# Tuning a nanobody against a bacterial ASCH domain protein

The target is a bacterial ASCH domain-containing protein, possibly just one domain of it. The site spans helices, strands and loops, mixing tryptophans, prolines and other nonpolar residues with charged ones.

Target sequence: MKSRTYTGINIQWPISEEITSGRKTIETRTYALPEKFLNQEMLLIETPGKSQAFKSRIVAIIKFVSSTEYKSKTEFYKDVSKHLVDKNSPWAWKDKKKYGWGVKVIKTFSPPIEFKGKKGIVYTKNISVDHWN

The binder, a nanobody, starts as: DVQLVESGGGLVQPGGSLRLSCAASESISDFVYMAWYRQGPGEQRELVAVINNNGFPSYADSVKGRFTISRDNAKNMVYLLMSNLRPEDTAVYYCNRDIADPWGQGTQVTVSS

Co-folded model of the target and the binder:
């Protein structure tokens, strides 16, 4: 049994499932991808959101491979098929610029790994995950 | 903006089936997500099923394998086929786009012997 230590990123269901399925290939944020995360394997921590009674769980190893600043609303919405954010979304383009983080799925966990997460954080450092041969 | 009208609820015995319908007053083609929520007595609303504009669904763990969401963009309709119903599925069911407010009146589903 081998263990590796990762940083995890919290993404709420059902958006997390769009990533693990490969349907969402761009994660959108209002800031550029931090350089320390570029091309680094990270854990995708699926959170249930306010309307669900699930506990957080680790569903995948992912990698952010690019960070693109969108120059306009028009450019942002040309990528709807990749980021899955429409004009009615809570994450729609408003007053702040949007960045697209290209995301790839490295491995999915089936079943998901139970994870005791902290509310109100986006990143969790030093998570150990066991790998079986 | 868009008005959503839910229908198809009713009283059903455990193990039974119901098909809920959601009629939209205008085009739903531009909404990436359409969803069904439910609220049981004294409970908060919970997301039950969501379907994206490419027809890919996602379900809460409590209903996986029993419920099926679908959408017909040409008819501005969203459906929830509920099978093998249990008493804990008793709730008012709401259709909505994503998690946005406001909510419609919903449709009551009661599962009781």
């Amino acid at each position: 049994m081998k263990s590796r230590t990762y940083t995890g990123i919290n993404i709420q269901w059902p958006i997390s499932e769009e990533i693990t399925s490969g349907r969402k290939t761009i994660e959108t944020r209002t800031y550029a991808l931090p350089e320390k995360f570029l091309n680094q394997e990270m854990l995708l921590i699926e959170t249930p959101g306010k309307s669900q009674a699930f506990k957080s769980r680790i569903v995948a190893i992912i990698k952010f491979v690019s960070s693109t600043e969108y120059k306009s609303k028009t450019e942002f919405y040309k990528d709807v098929s990749k980021h899955l954010v429409d004009k009615n979304s809570p994450w729609a383009w408003k007053d702040k610029k949007k960045y697209g983080w290209g995301v790839k799925v490295i491995k999915t966990f089936s079943p998901p790994i139970e994870f005791k997460g902290k509310k109100g954080i986006v990143y969790t450092k030093n998570i150990s995950v066991d790998h079986w041969n | 903006d868009v008005q959503l009208v839910e229908s198809g609820g009713g009283l059903v015995q455990p193990g039974g089936s119901l098909r809920l319908s959601c009629a939209a007053s205008e085009s739903i083609s531009d909404f990436v997500y359409m969803a069904w929520y439910r609220q049981g007595p004294g409970e908060q609303r919970e997301l039950v099923a969501v379907i994206n504009n490419n027809g890919f669904p996602s379900y809460a763990d409590s209903v996986k394998g029993r419920f099926t969401i679908s959408r017909d963009n040409a008819k501005n309709m969203v459906y929830l086929l509920m099978s093998n119903l249990r008493p804990e599925d008793t709730a008012v069911y709401y259709c909505n786009r994503d998690i946005a407010d406001p909510w419609g009146q919903g449709t009551q589903v009661t599962v009781s012997s």

Numbering runs sequentially along each chain, not by an antibody scheme, and CDR1 to CDR3 are the binder's variable loops. All structures and binding outcomes here are computed predictions, untested by experiment.

## Trial 1

What happens when CDR2 takes Val50Ala and Asn52Gln? The design is far less likely to bind, by the model, so both mutations are dropped. Val50 rests against the target's Pro14, and Asn52 hydrogen-bonds to target Glu18. The mutant cannot be placed reliably on the target, leaving no contacts to show which change is responsible.

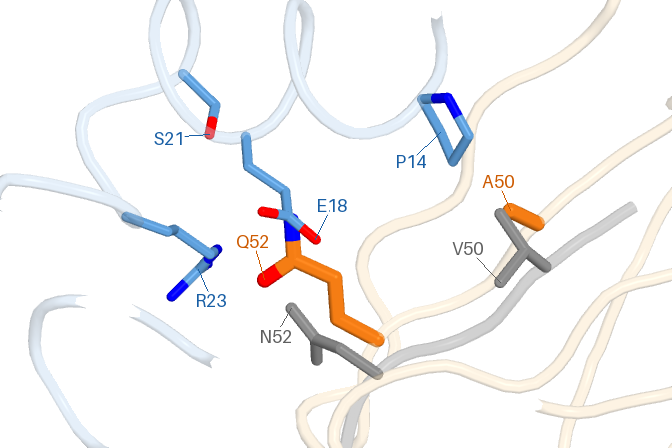
Val50Ala and Asn52Gln, with old side chains in gray, new ones in orange, and target Pro14, Glu18, Ser21 and Arg23 in blue. Each close-up shows one of several predicted models, with close polar atoms joined by dashes; the discussion ignores those that don't recur across predictions.

## Trial 2

How does Tyr33Phe, which removes a hydroxyl from CDR1, fare? It is predicted to boost binding and gives the best design so far. The ring loses its hydrogen bond to target Glu18 but still lies against Ile15 and Glu18, and now meets Leu84 too. This partly greasy patch may prefer a wholly nonpolar ring.

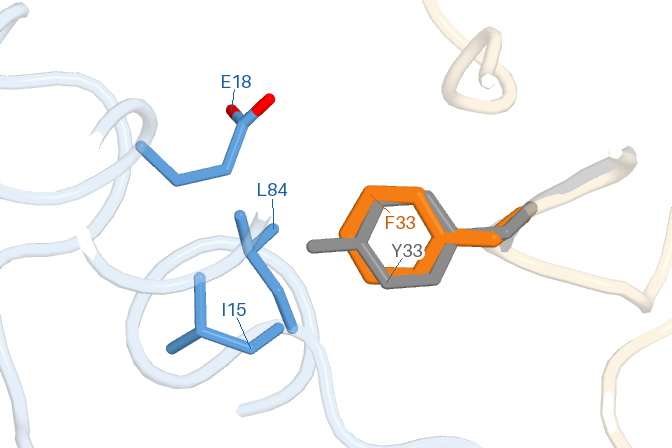
Tyr33Phe beside target Ile15, Glu18 and Leu84.

## Trial 3

What does Phe31Glu do in CDR1? The mutant is expected to be a much weaker binder and is set aside. Phenylalanine leans on target Asn88; glutamate hydrogen-bonds to it but brings a negative charge near target Asp86. Repulsion probably outweighs both that bond and a new contact between binder Asp98 and target Pro90.

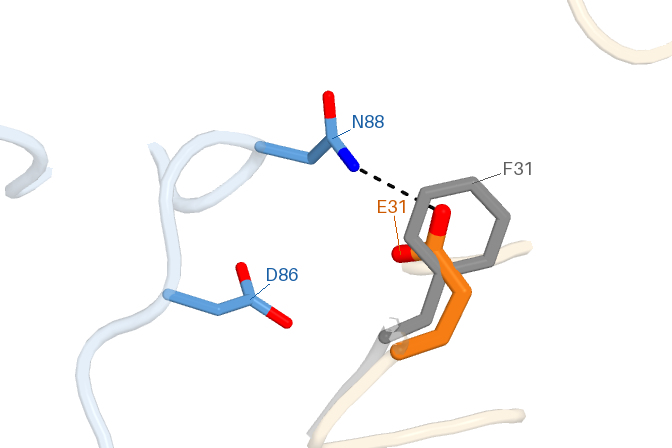
Phe31Glu with target Asp86 and Asn88.

## Trial 4

Do Phe56Tyr and Ser58Gly in CDR2 help or hurt? Together they are predicted to diminish binding, and neither is kept. Either ring contacts target Arg23, but glycine gives up serine's hydrogen bonds to target Trp13 and Glu17. That loss is a plausible cause, though other contacts shift too, with binder Asp98 approaching the like-charged target Asp86.

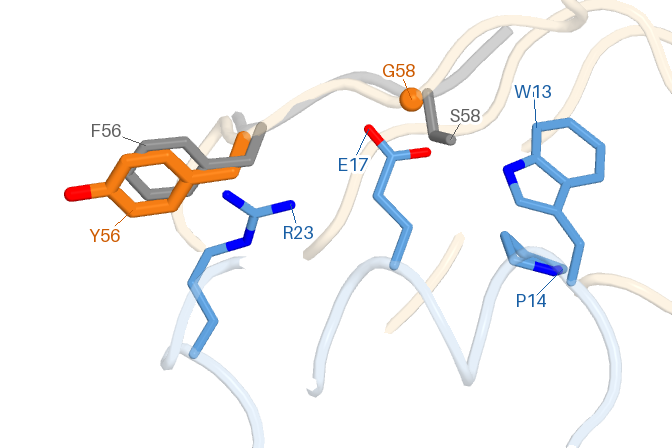
Phe56Tyr and Ser58Gly among target Trp13, Pro14, Glu17 and Arg23.

## Trial 5

What if the CDR1 reversal Phe33Tyr comes with Phe56His in CDR2? This design is predicted to bind more weakly and is discarded. Tyr33 regains the hydrogen bond to target Glu18 and loses Leu84, while His56 stays against target Arg23. The result agrees with trial 2, though histidine's share is unknown.

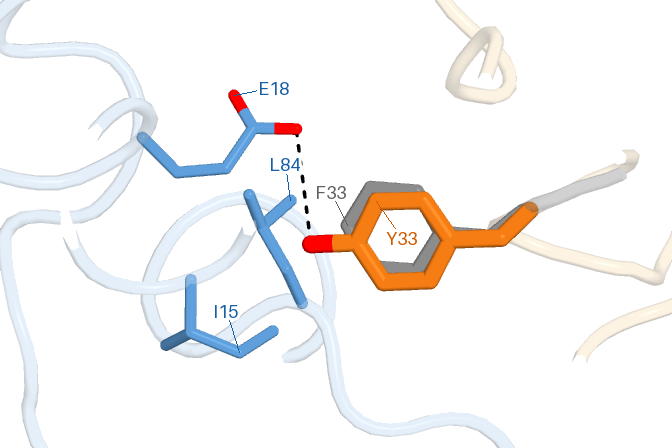
Phe33Tyr next to target Ile15, Glu18 and Leu84.

## Trial 6

And Phe56Leu alone? It is predicted to be deleterious, so Phe56 stays. Both side chains touch target Arg23, so the contacts do not explain the difference. A flat aromatic ring may suit arginine's positively charged group better than a branched aliphatic chain does.

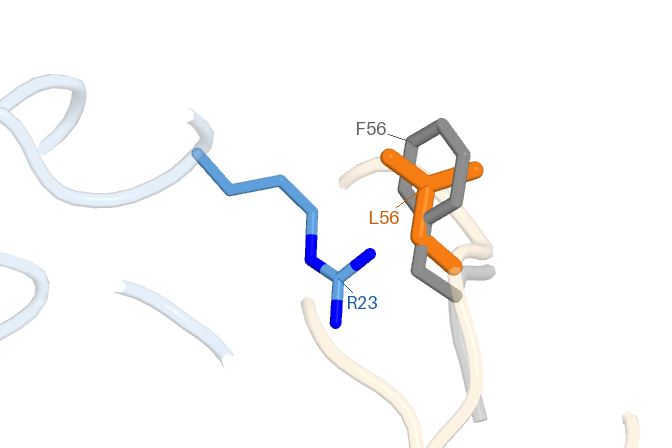
Phe56Leu beside target Arg23.

## Trial 7

Where do Phe31Val in CDR1 and Ile99Arg in CDR3 lead? The pair is predicted to bind more tightly and becomes the best design so far. Phe31 sits against target Asn88, whereas valine only grazes Asp86 and Asn88. Ile99 has no consistent partner by this stage, and arginine brushes target Gln12, Pro90 and Trp91. Such faint contacts neither explain the gain nor single out one mutation.

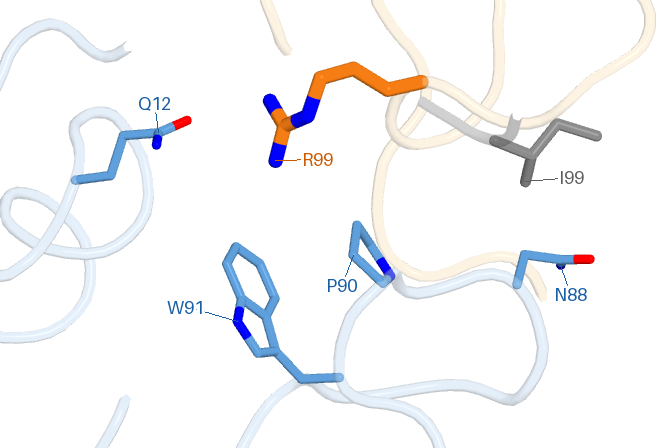
Ile99Arg with target Gln12, Asn88, Pro90 and Trp91.

## Trial 8

How does a larger CDR1 ring, from Phe33Trp, compare? The model makes this mutant less likely to bind, and Phe33 remains. Tryptophan touches target Glu18 and Leu84 and hydrogen-bonds to the Leu84 backbone, but loses Ile15. Binder Asn52 also loses its bond to target Glu18, suggesting that the extra bulk disturbs the local fit.

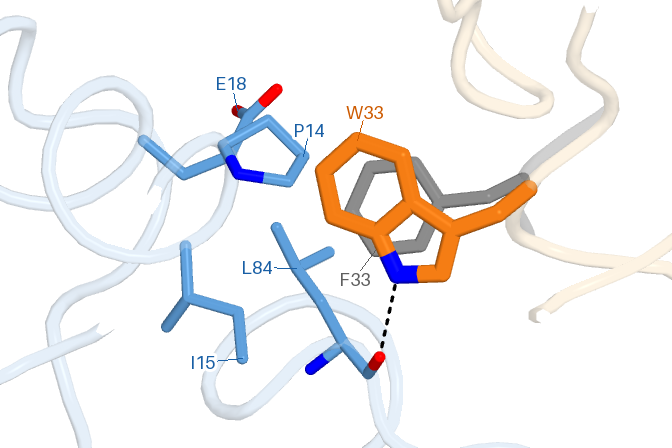
Phe33Trp among target Pro14, Ile15, Glu18 and Leu84.

## Trial 9

Does the extra carbon of Val31Ile matter? The mutation is predicted to be neutral, so Val31 stays. Both side chains merely skim target Asp86 and Asn88, and the added carbon seems to find nothing to hold.

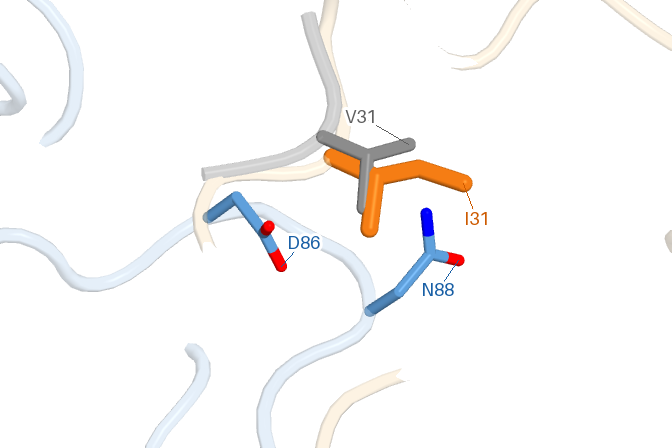
Val31Ile near target Asp86 and Asn88.

## Trial 10

What follows from Asn52Thr in CDR2 with Asp98Leu in CDR3? The combination is predicted to be beneficial and is now the best design so far. Threonine gives up the hydrogen bond to target Glu18. Leucine removes a negative charge near target Asp86 and settles against Pro14 and Trp91, while binder Arg99 also gains firmer contact with that tryptophan. Trading repulsion for nonpolar contact is a likely explanation, although neither mutation is tested alone.

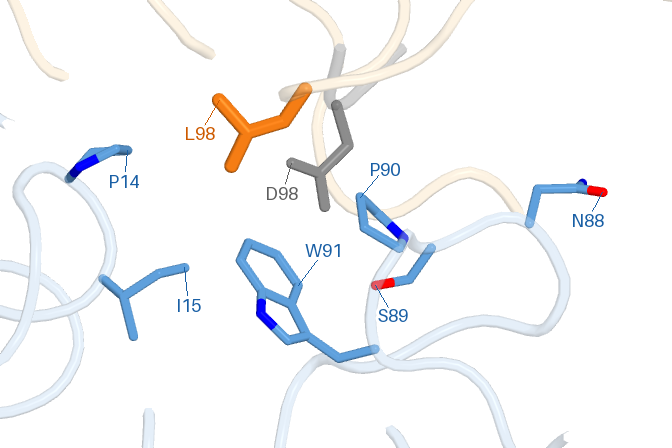
Asp98Leu with target residues including Pro14, Ile15, Pro90 and Trp91.

## Trial 11

How do two leucines in CDR2, Thr52Leu and Pro57Leu, fare? The result is expected to be a weaker binder and is not kept. Leu52 presses on target Glu18, which threonine hardly reaches, and position 57 loses its faint contact with target Glu17. Crowding a carboxylate with a greasy group may be costly, as may losing proline's rigidity.

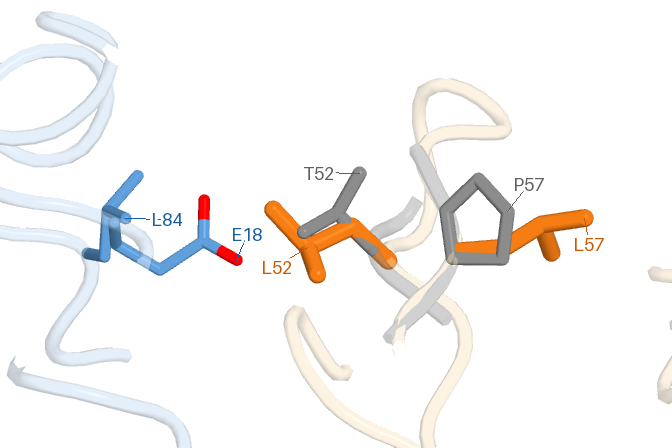
Thr52Leu and Pro57Leu with target Glu18 and Leu84.

## Trial 12

What about Tyr59Phe in CDR2 plus Arg97Tyr in CDR3? By the model, the design is about as likely to bind as before, and neither is adopted. Position 59 stays marginal to target Trp13, while Tyr97 makes fuller contact with target Asn88. Binder Ser58 gains a hydrogen bond to target Trp13, but binder Lys64 nears the like-charged target Arg57, so the effects may cancel.

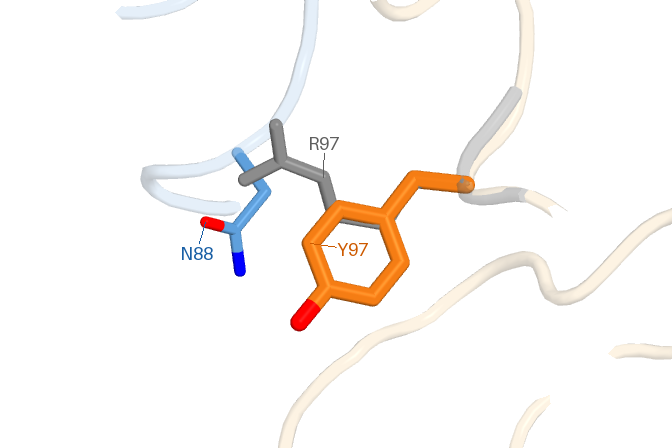
Arg97Tyr beside target Asn88.

## Trial 13

Does Pro57Ala, which frees the CDR2 backbone, change anything? Predicted binding holds about level, and Pro57 is retained. Proline only grazes target Glu17, and alanine has no lasting contact. This hints that the loss of proline is not itself the trouble in trial 11.

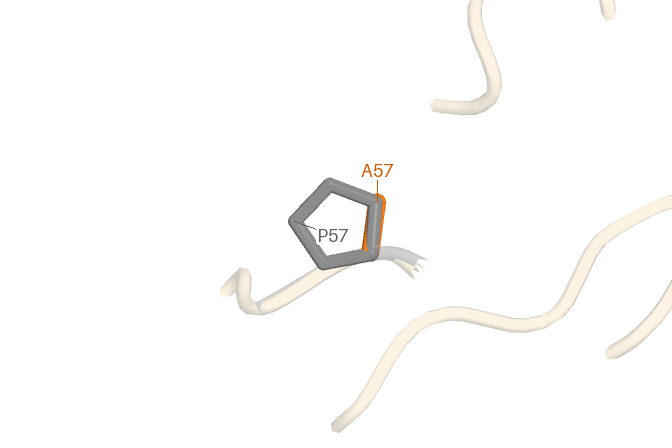
Pro57Ala, with no target residue close enough to draw.

## Trial 14

What if Tyr59Phe is instead paired with Arg99His in CDR3? This is predicted to be neutral and is not carried forward. Phe59, like tyrosine, scarcely meets target Trp13. His99 keeps a hydrogen bond to target Gln12 and contact with Trp91, adds Pro90, and loses arginine's bond to the Trp13 backbone. Binder Ser58 and Lys64 respond as in trial 12. Histidine apparently covers much of arginine's role.

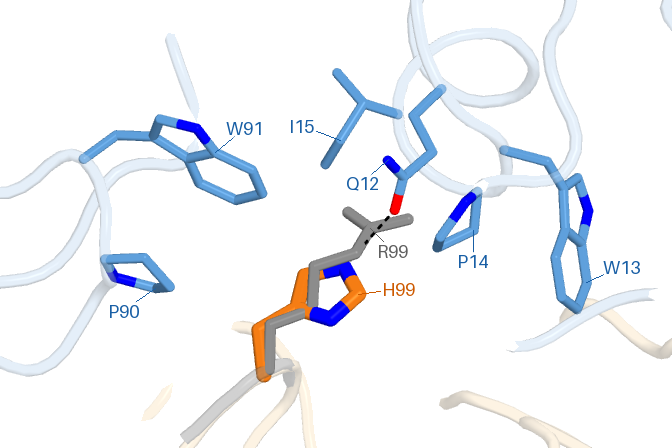
Arg99His with target residues including Gln12, Trp13, Pro90 and Trp91.

## Trial 15

How does CDR2 respond to Thr52Tyr and Phe56Glu? The design is predicted to bind far more weakly, so both are dropped. Tyr52 reaches further than threonine, hydrogen-bonding to target Glu18 and touching Arg23. Yet Glu56, despite its opposite charge, hardly engages that arginine, and binder Phe33 loses target Ile15, Glu18 and Leu84. The pair seems to dislodge an important CDR1 contact.

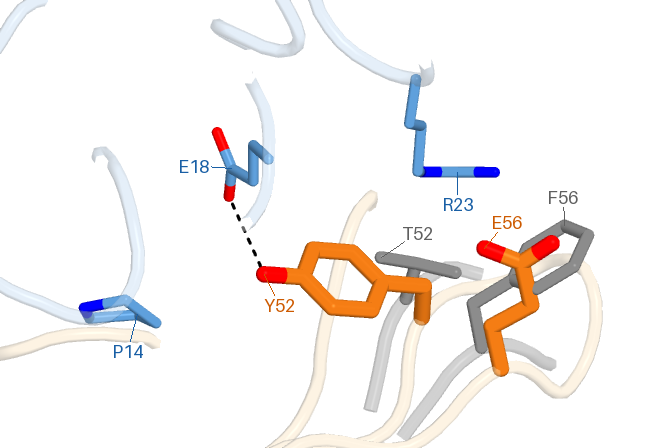
Thr52Tyr and Phe56Glu near target Pro14, Glu18 and Arg23.

## Trial 16

What does the polar mutation Val31Gln bring to CDR1? The mutant is expected to be a comparable binder, and Val31 stays. Glutamine turns a glancing contact with target Asn88 into a close, hydrogen-bonded one. That bond may simply replace bonds to water, for little net gain.

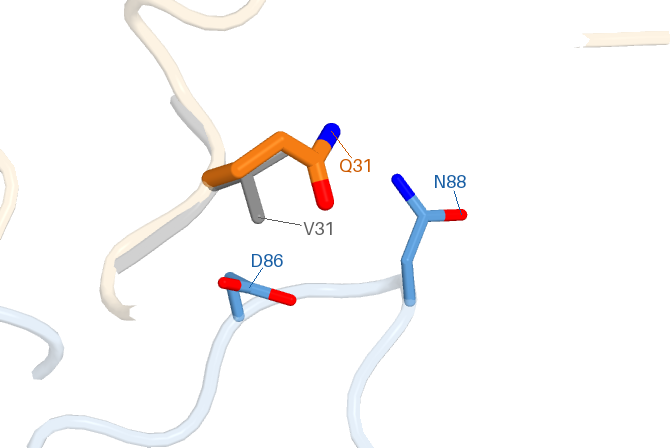
Val31Gln beside target Asp86 and Asn88.

## Trial 17

What comes of enlarging a CDR3 side chain with Leu98Tyr? It is predicted neither to boost nor to diminish binding, so Leu98 remains. Tyrosine keeps the contacts with target Pro14 and Trp91 and adds Ile15, but binder Arg99 loses its hydrogen bond to target Gln12. The trade appears roughly even.

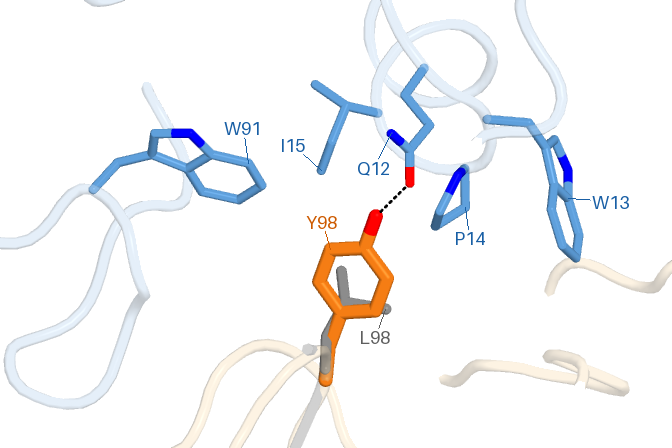
Leu98Tyr among target Gln12, Trp13, Pro14, Ile15 and Trp91.

## Trial 18

What do Val32Tyr in CDR1 and Val50Met in CDR2 do together? They are predicted to be strongly deleterious, and both valines stay. Tyr32 retains the contact with target Leu84 and its own backbone's hydrogen bond to Asp86, but no longer nestles against that aspartate. Met50 still meets target Pro14, and binder Ser58 and Lys64 shift as in trial 12. These modest changes do not explain so large a drop, though one or both larger side chains may fit poorly.

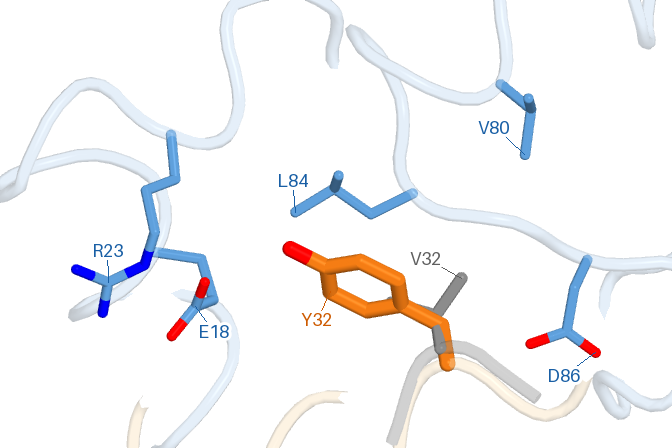
Val32Tyr with target residues including Val80, Leu84 and Asp86.

## What the target wants

The best design overall comes from trial 10 and carries Phe31Val, Tyr33Phe, Asn52Thr, Asp98Leu and Ile99Arg. Its interface is modelled with confidence, and it is expected to be a far stronger binder than the starting design.

Its sequence is: DVQLVESGGGLVQPGGSLRLSCAASESISDVVFMAWYRQGPGEQRELVAVITNNGFPSYADSVKGRFTISRDNAKNMVYLLMSNLRPEDTAVYYCNRLRADPWGQGTQVTVSS

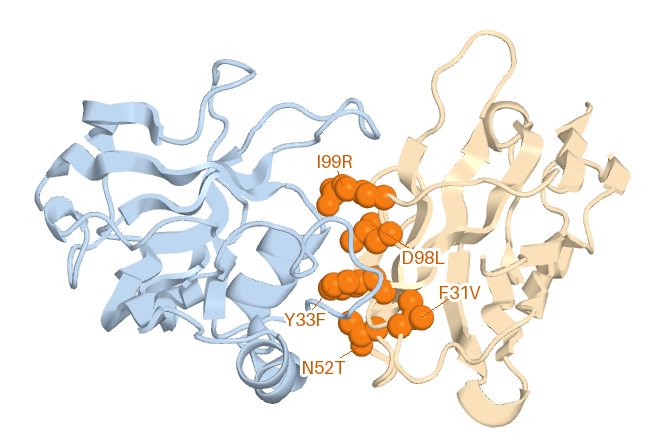
The final complex, with the target in pale blue, the binder in pale orange and the side chains that differ from the start as orange spheres.

The predictions favor a binder that covers the target's nonpolar patches with side chains of fitting size. Phenylalanine at binder position 33 spans target Ile15, Glu18 and Leu84, and is preferred to tyrosine or tryptophan. Leucine or tyrosine at 98 covers target Pro14 and Trp91, and phenylalanine at 56 suits target Arg23 better than leucine does. Compact valines at 32 and 50 meet target Leu84 and Pro14, respectively.

Polar contacts complete the modelled interface. Arginine or histidine at binder position 99 bonds to target Gln12 while lying against Trp91, and binder Ser58 bonds to target Glu17. Two framework residues, never mutated here, also take part: Leu47 rests on target Trp13 and Pro14 and makes backbone hydrogen bonds to Ser51 and Gln52, while the binder's Asp61 forms a salt bridge with target Arg57. Binder position 31 accepts valine, isoleucine or glutamine about equally.

The predictions disfavor negative charge near target Asp86. They also caution against added bulk at binder positions 32, 50 and 52, though that evidence comes only from paired mutations. They give little reason to chase an extra hydrogen bond, especially one that costs an existing nonpolar contact.